# Tuning a minibinder against a pyridoxamine 5'-phosphate oxidase domain protein

The starting design is an 85-residue helical minibinder that rests helices 2, 3 and 4 against its target, a pyridoxamine 5'-phosphate oxidase N-terminal domain-containing protein. Every structure, gain and loss described here is a computational estimate, not a measurement.

Target sequence: MSDIDAIRRATYISLTTYRKDGTPVATPVWQVPRADGAVLVVTPADSWKVKRIRNNDSVTVAVCTVRGRTAPDAAVLPGTARLLDEAGTADAQKLLGKKYVTSRIGNGFLKILRVRKKPNIGIEITL

Starting design: SKKYAKKEAKRLLKILKKEISKEQQKNLQKLVEIIKKLAAKGKEKYVKEIIDDLEYILSQIDDKDQKKLGKKVIRLLKFVVVVYQ

Binder residues L28, L31, I34, I50, L54, I57, L58, L69, V73 and I74 cover a hydrophobic target helix bearing I105, F109, L110, I112 and L113. Next door, the binder's D53 and Y56 meet the target's strand residues Y12 and W30. At the edges, binder Q24 and Q66 hydrogen-bond to the target backbone, and binder E55 forms a salt bridge with target R67.

Each mutant is compared with the parent sequence, the best design so far. Residues belong to the binder unless marked as the target's.

1. Is binding gained or reduced with Q60M and I61V? Prediction: Gained. Q60, on helix 3, skims target P28, T43, P44 and K49, while M60 only brushes P44. In the following loop, the smaller V61 keeps isoleucine's contact with target V115. N27 now meets target I112 and I57 meets target G106, though L31 leaves target F109. These small shifts don't clearly explain the gain. Both substitutions enter the parent sequence.

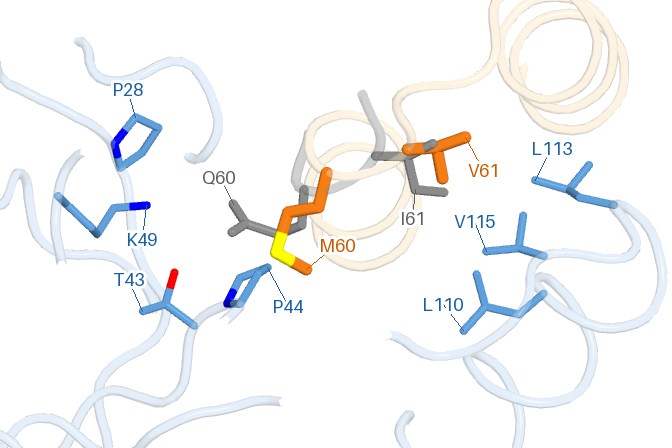
Q60M and I61V near target P44 and V115, with old side chains gray, new ones orange and target residues blue. These views use one predicted model apiece and draw its polar contacts as dashes; the description keeps to bonds found in a majority of the models.

2. How do I50D and L58N change binding to the target? Prediction: They erode it. Both put polar groups on the hydrophobic face of helix 3. I50 lies against target T102 and I105, but D50 retains only I105, a poor partner for a charge. N58 still touches target F109, as leucine does. The parent sequence stays.

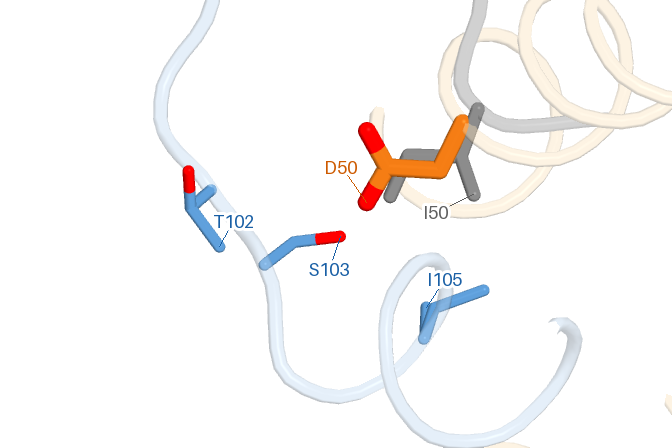
I50D beside target T102, S103 and I105.

3. If N27M and G70E were made, would binding suffer? Prediction: Yes, severely, and the model cannot place the binder with confidence. In the parent sequence, N27 on helix 2 touches target I112, and G70 on helix 4 sits just off target F109 and L113. Glutamate may be too bulky and charged for that gap.

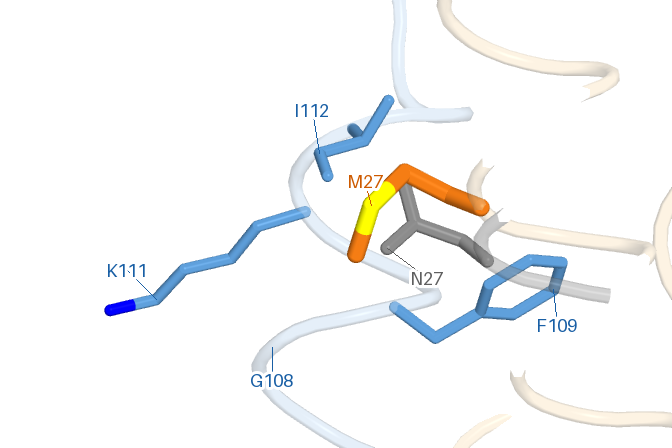
N27M near target G108, F109, K111 and I112.

4. What happens to binding when the binder carries I50D and Q66K? Prediction: It probably deteriorates sharply. D50 again loses target T102. Q66, on helix 4, hydrogen-bonds to the backbone of target L113 and R114 and leans on V115. Lysine keeps only the R114 bond, and brings positive charge near that arginine. D53 also loses its hydrogen bond to target W30.

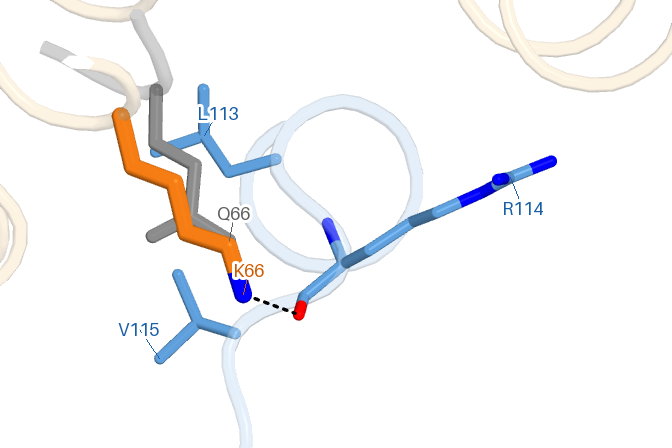
Q66K beside target L113, R114 and V115.

5. How do E44T and I50D look for binding? Prediction: Very poor, with a large decline. Neither glutamate nor threonine at position 44, on helix 3, makes lasting contact with the target. D50 gives up target T102, while D52 and D53 lose their backbone hydrogen bonds to target Y12. The recurring aspartate is the likelier culprit, although it never appears alone.

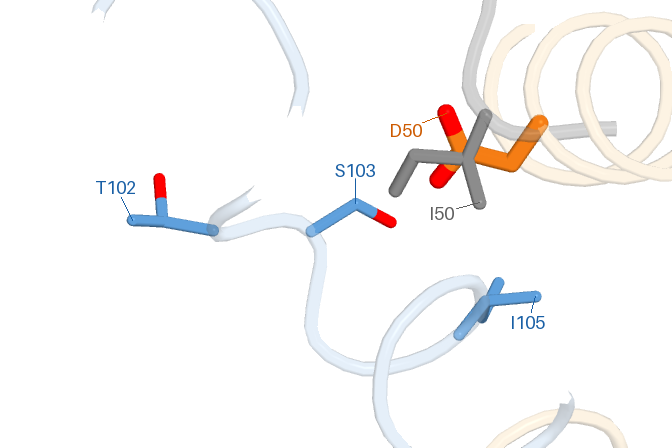
I50D with target T102, S103 and I105.

6. Is binding gained or reduced with I50M and L69H? Prediction: Reduced. M50 stays on target I105 but misses T102, so hydrophobicity alone may not replace isoleucine's branched shape. On helix 4, L69 nestles against target L113, which the more polar histidine hardly reaches. I34 also slips off target I105.

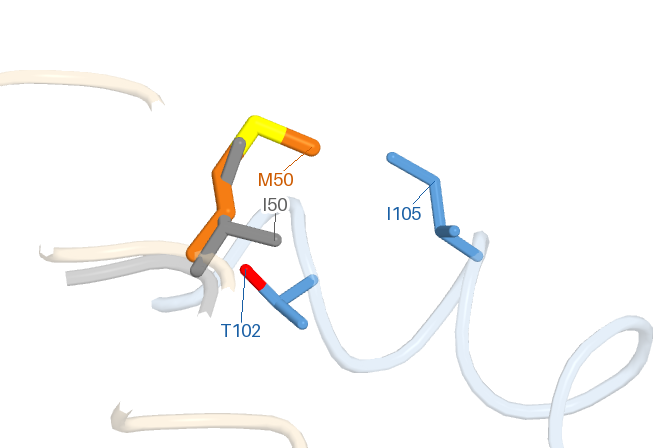
I50M next to target T102 and I105.

7. What do I57A, M60I and G70F do to binding? Prediction: They erode it badly, leaving no reliable bound structure. I57, on helix 3, spans target W30, G106, F109 and L110, and alanine would probably leave a cavity there. Phenylalanine at 70 may meanwhile crowd target F109 and L113. M60 has only a glancing contact with target P44 to lose.

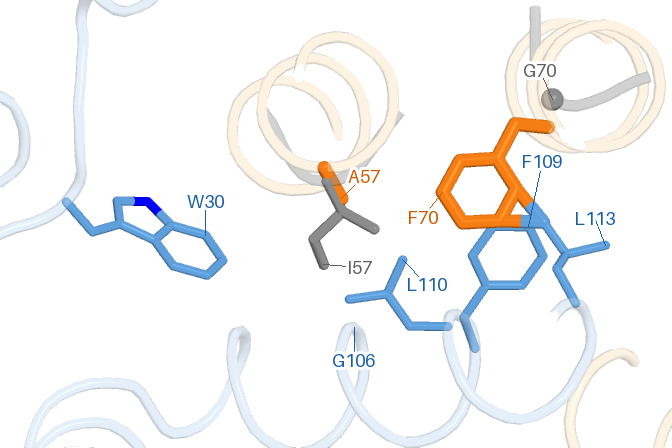
I57A and G70F among target W30, G106, F109, L110 and L113.

8. Would binding suffer with Q24A and L31N? Prediction: Yes, greatly. On helix 2, Q24 lies along target I112 and R114 and hydrogen-bonds to both, whereas alanine scarcely reaches I112. N31 keeps leucine's contact with target I105 and adds a hydrogen bond to its backbone. That apparently cannot offset the losses, which extend to D53's bonds with target W30 and, through the backbone, Y12.

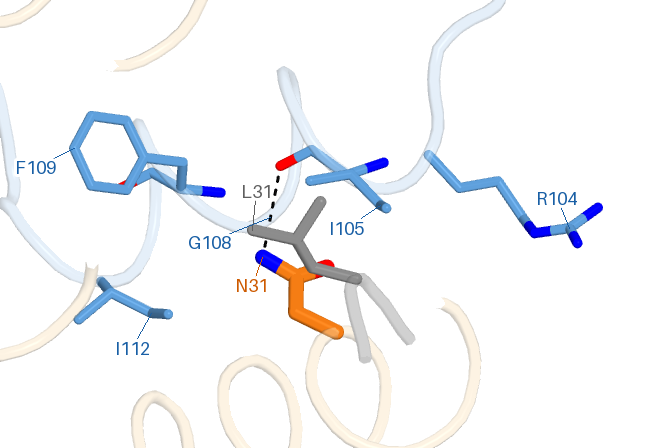
L31N near target I105, G108, F109 and I112.

9. What happens to binding with L54A and E55G? Prediction: It probably falls steeply. A54 still touches target F109, but offers the ring less surface than leucine does. G55 forfeits glutamate's salt bridge with target R67, and glycine's flexibility may also loosen helix 3.

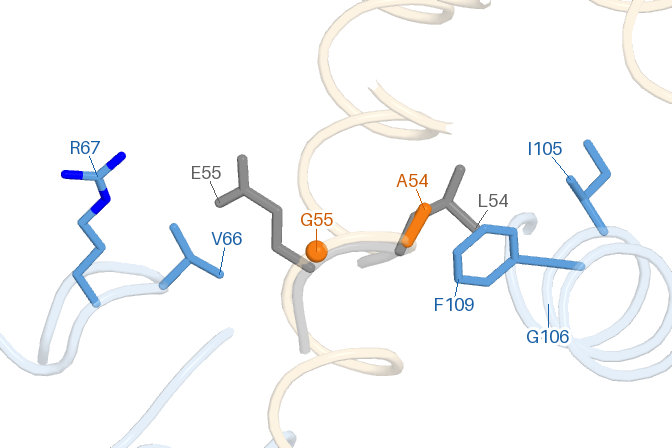
L54A and E55G with target V66, R67, I105 and F109.

10. How do I50F and L69V look for binding? Prediction: Poor; binding deteriorates. Like methionine, F50 holds target I105 but loses T102, and I34 again leaves I105. The shorter V69 preserves leucine's contact with target L113. Both substitutions are hydrophobic, which suggests a problem of fit.

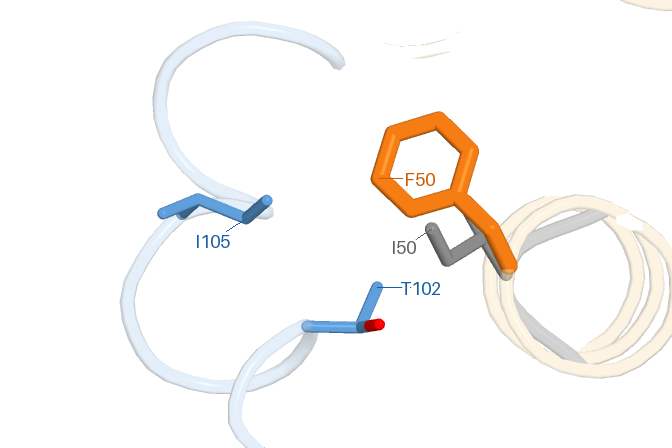
I50F beside target T102 and I105.

11. Is binding gained or reduced with D53E, Y56D and V61L? Prediction: Greatly reduced. D53, on helix 3, hydrogen-bonds to target Y12, W30 and T102, but the longer glutamate keeps only T102. Y56 covers target Y12, V29 and W30, whereas D56 turns to target V66 and a salt bridge with R67. L61 loses target V115. The new charge pair seems a poor exchange for the aromatic patch.

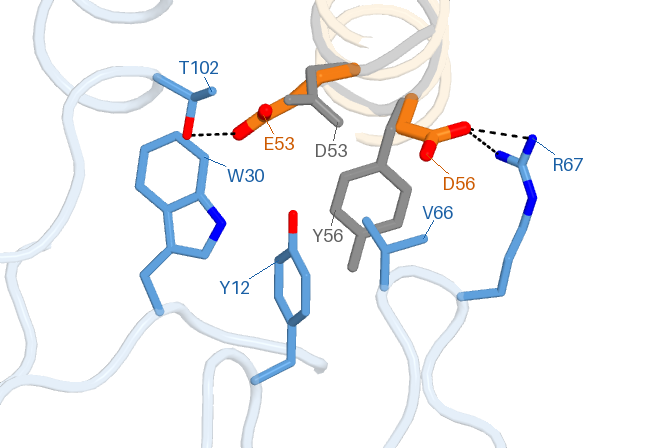
D53E and Y56D near target Y12, W30, V66, R67 and T102, with the old binder overlaid on the new pose.

12. How do I50S, G70V and V73I change binding? Prediction: They erode it heavily, and the binder's position becomes uncertain. Serine removes most of the side chain that meets target T102 and I105. The other substitutions add bulk to helix 4, where G70 and V73 face target F109. This is another collapse with a side chain at 70, hinting that room there is scarce.

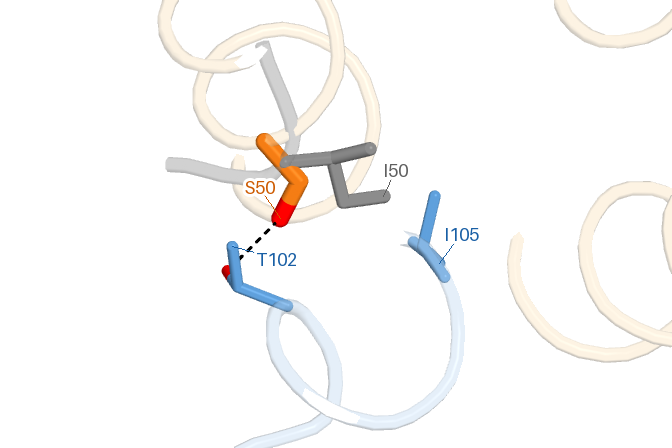
I50S near target T102 and I105.

13. If D53E, L54I and I57E were made, would binding suffer? Prediction: Yes, it would. E53 touches target W30 and hydrogen-bonds to T102 and the backbone of S103 and G106, but lacks aspartate's bonds to Y12 and W30. I54 stays on target F109. E57 retains only target L110 from isoleucine's broad footprint, and a charge probably suits this oily spot badly.

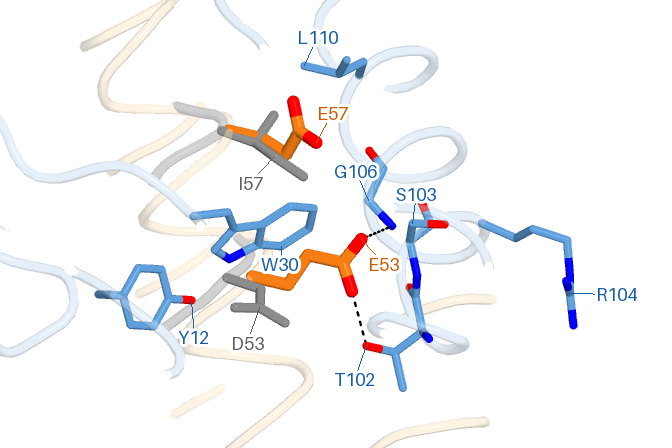
D53E and I57E among target Y12, W30, T102, S103, G106 and L110.

14. What happens when the binder carries L28G, L54V and L58F? Prediction: Binding probably deteriorates. F58 adds target L113 to leucine's contact with F109, and V54 still meets F109. On helix 2, however, G28 all but abandons target I112, while I34 and I50 both leave target I105. The larger ring apparently cannot make up for thinner coverage elsewhere.

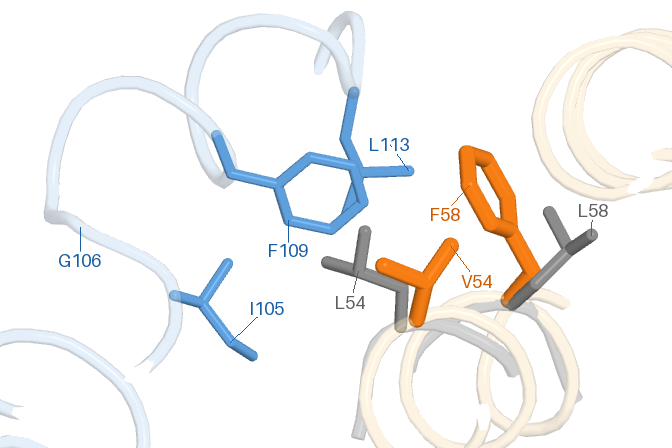
L58F and L54V with target I105, G106, F109 and L113.

15. How do D52N and E55Y look for binding? Prediction: Unfavorable, with weaker binding. On helix 3, N52 keeps the backbone hydrogen bond to target Y12 but loses aspartate's close fit against Y12 and V66. Y55 finds no stable partner. As with glycine at 55, the salt bridge to target R67 disappears, a plausible cost in both mutants.

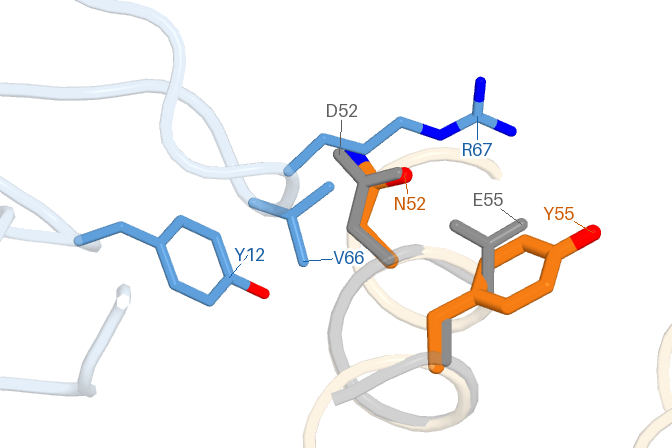
D52N and E55Y near target Y12, V66 and R67.

16. Is binding gained or reduced with E49Q and Y56M? Prediction: Gained. E49, on helix 3, has no regular partner, but Q49 hydrogen-bonds to target Y12, while D52's backbone bond to Y12 goes. M56 keeps tyrosine's contacts with target Y12, V29 and W30 and adds P28 and V66. M60 now reaches target W30 too. Flexible methionine may follow this surface better than a rigid ring. Both substitutions join the parent sequence.

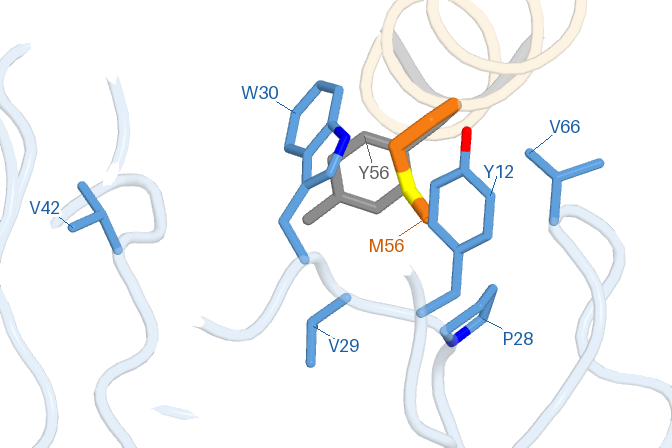
Y56M among target Y12, P28, V29, W30 and V66.

17. What do I50D and Q66K do to binding in this new parent sequence? Prediction: They erode it. Both isoleucine and aspartate at 50 touch target I105, so the cost there may be chemical mismatch. K66 lies against target R114 and bonds to its backbone, but again loses L113 and V115. Neither substitution is kept.

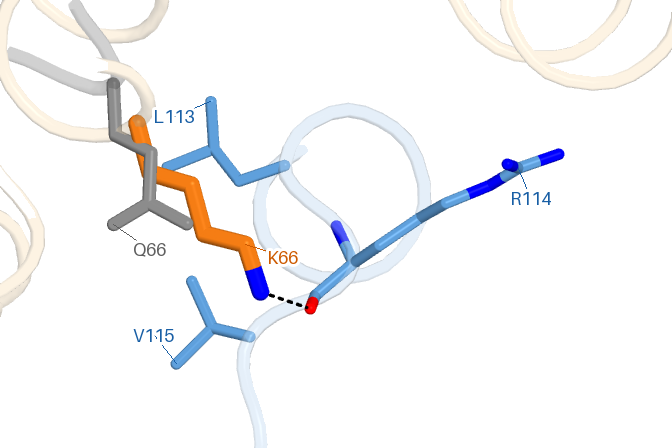
Q66K with target L113, R114 and V115.

18. Would binding suffer with Q24E, L58N and I74Q? Prediction: No, it would actually improve. E24 stays against target I112 and R114, trading a hydrogen bond to the I112 backbone for a salt bridge with R114. N58 maintains contact with target F109, while Q74, on helix 4, lets go of it. The salt bridge is a plausible source of the gain, and N58's presence suggests that I50D drove the decline in mutant 2. All three substitutions are kept.

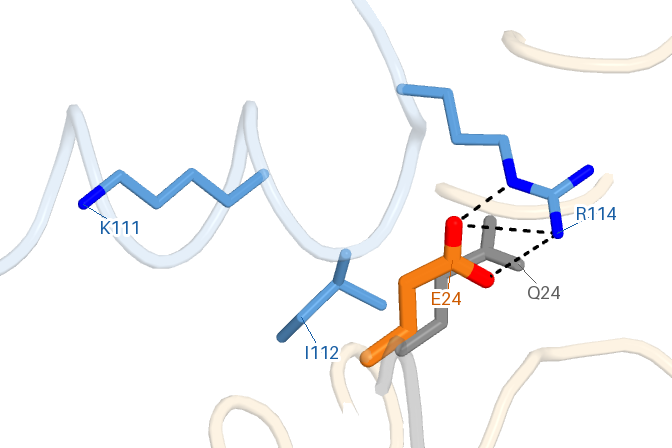
Q24E beside target K111, I112 and R114.

The best design carries Q24E, E49Q, Y56M, L58N, Q60M, I61V and I74Q. Its modelled interface is confident, and it is predicted to bind far better than the starting design.

Final design: SKKYAKKEAKRLLKILKKEISKEEQKNLQKLVEIIKKLAAKGKEKYVKQIIDDLEMINSMVDDKDQKKLGKKVQRLLKFVVVVYQ

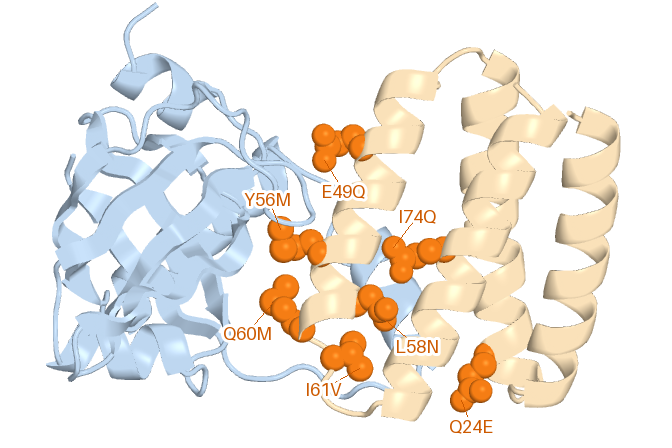
The final complex, with the target pale blue, the binder pale orange and side chains that differ from the start as orange spheres.

So what does this target want? Every mutant combines substitutions, so individual preferences are inferences. Along the target's I105–L113 helix, the predictions favor well-fitted hydrophobic side chains: isoleucine at binder positions 50 and 57, leucine at 28, 54 and 69, and room left by glycine at 70. Positions 58 and 74 can accept polar amides.

Around target Y12 and W30, they favor a short aspartate at 53, a hydrogen-bonding glutamine at 49, and methionines at 56 and 60. At the edges, they favor glutamates at 24 and 55 opposite target R114 and R67, glutamine at 66 for the target backbone, and valine at 61 against target V115.

The changes to avoid, by these predictions, are charge at 50, 56 or 57, bulk at 70, lysine at 66, lengthening D53, and trimming interface side chains to alanine or glycine.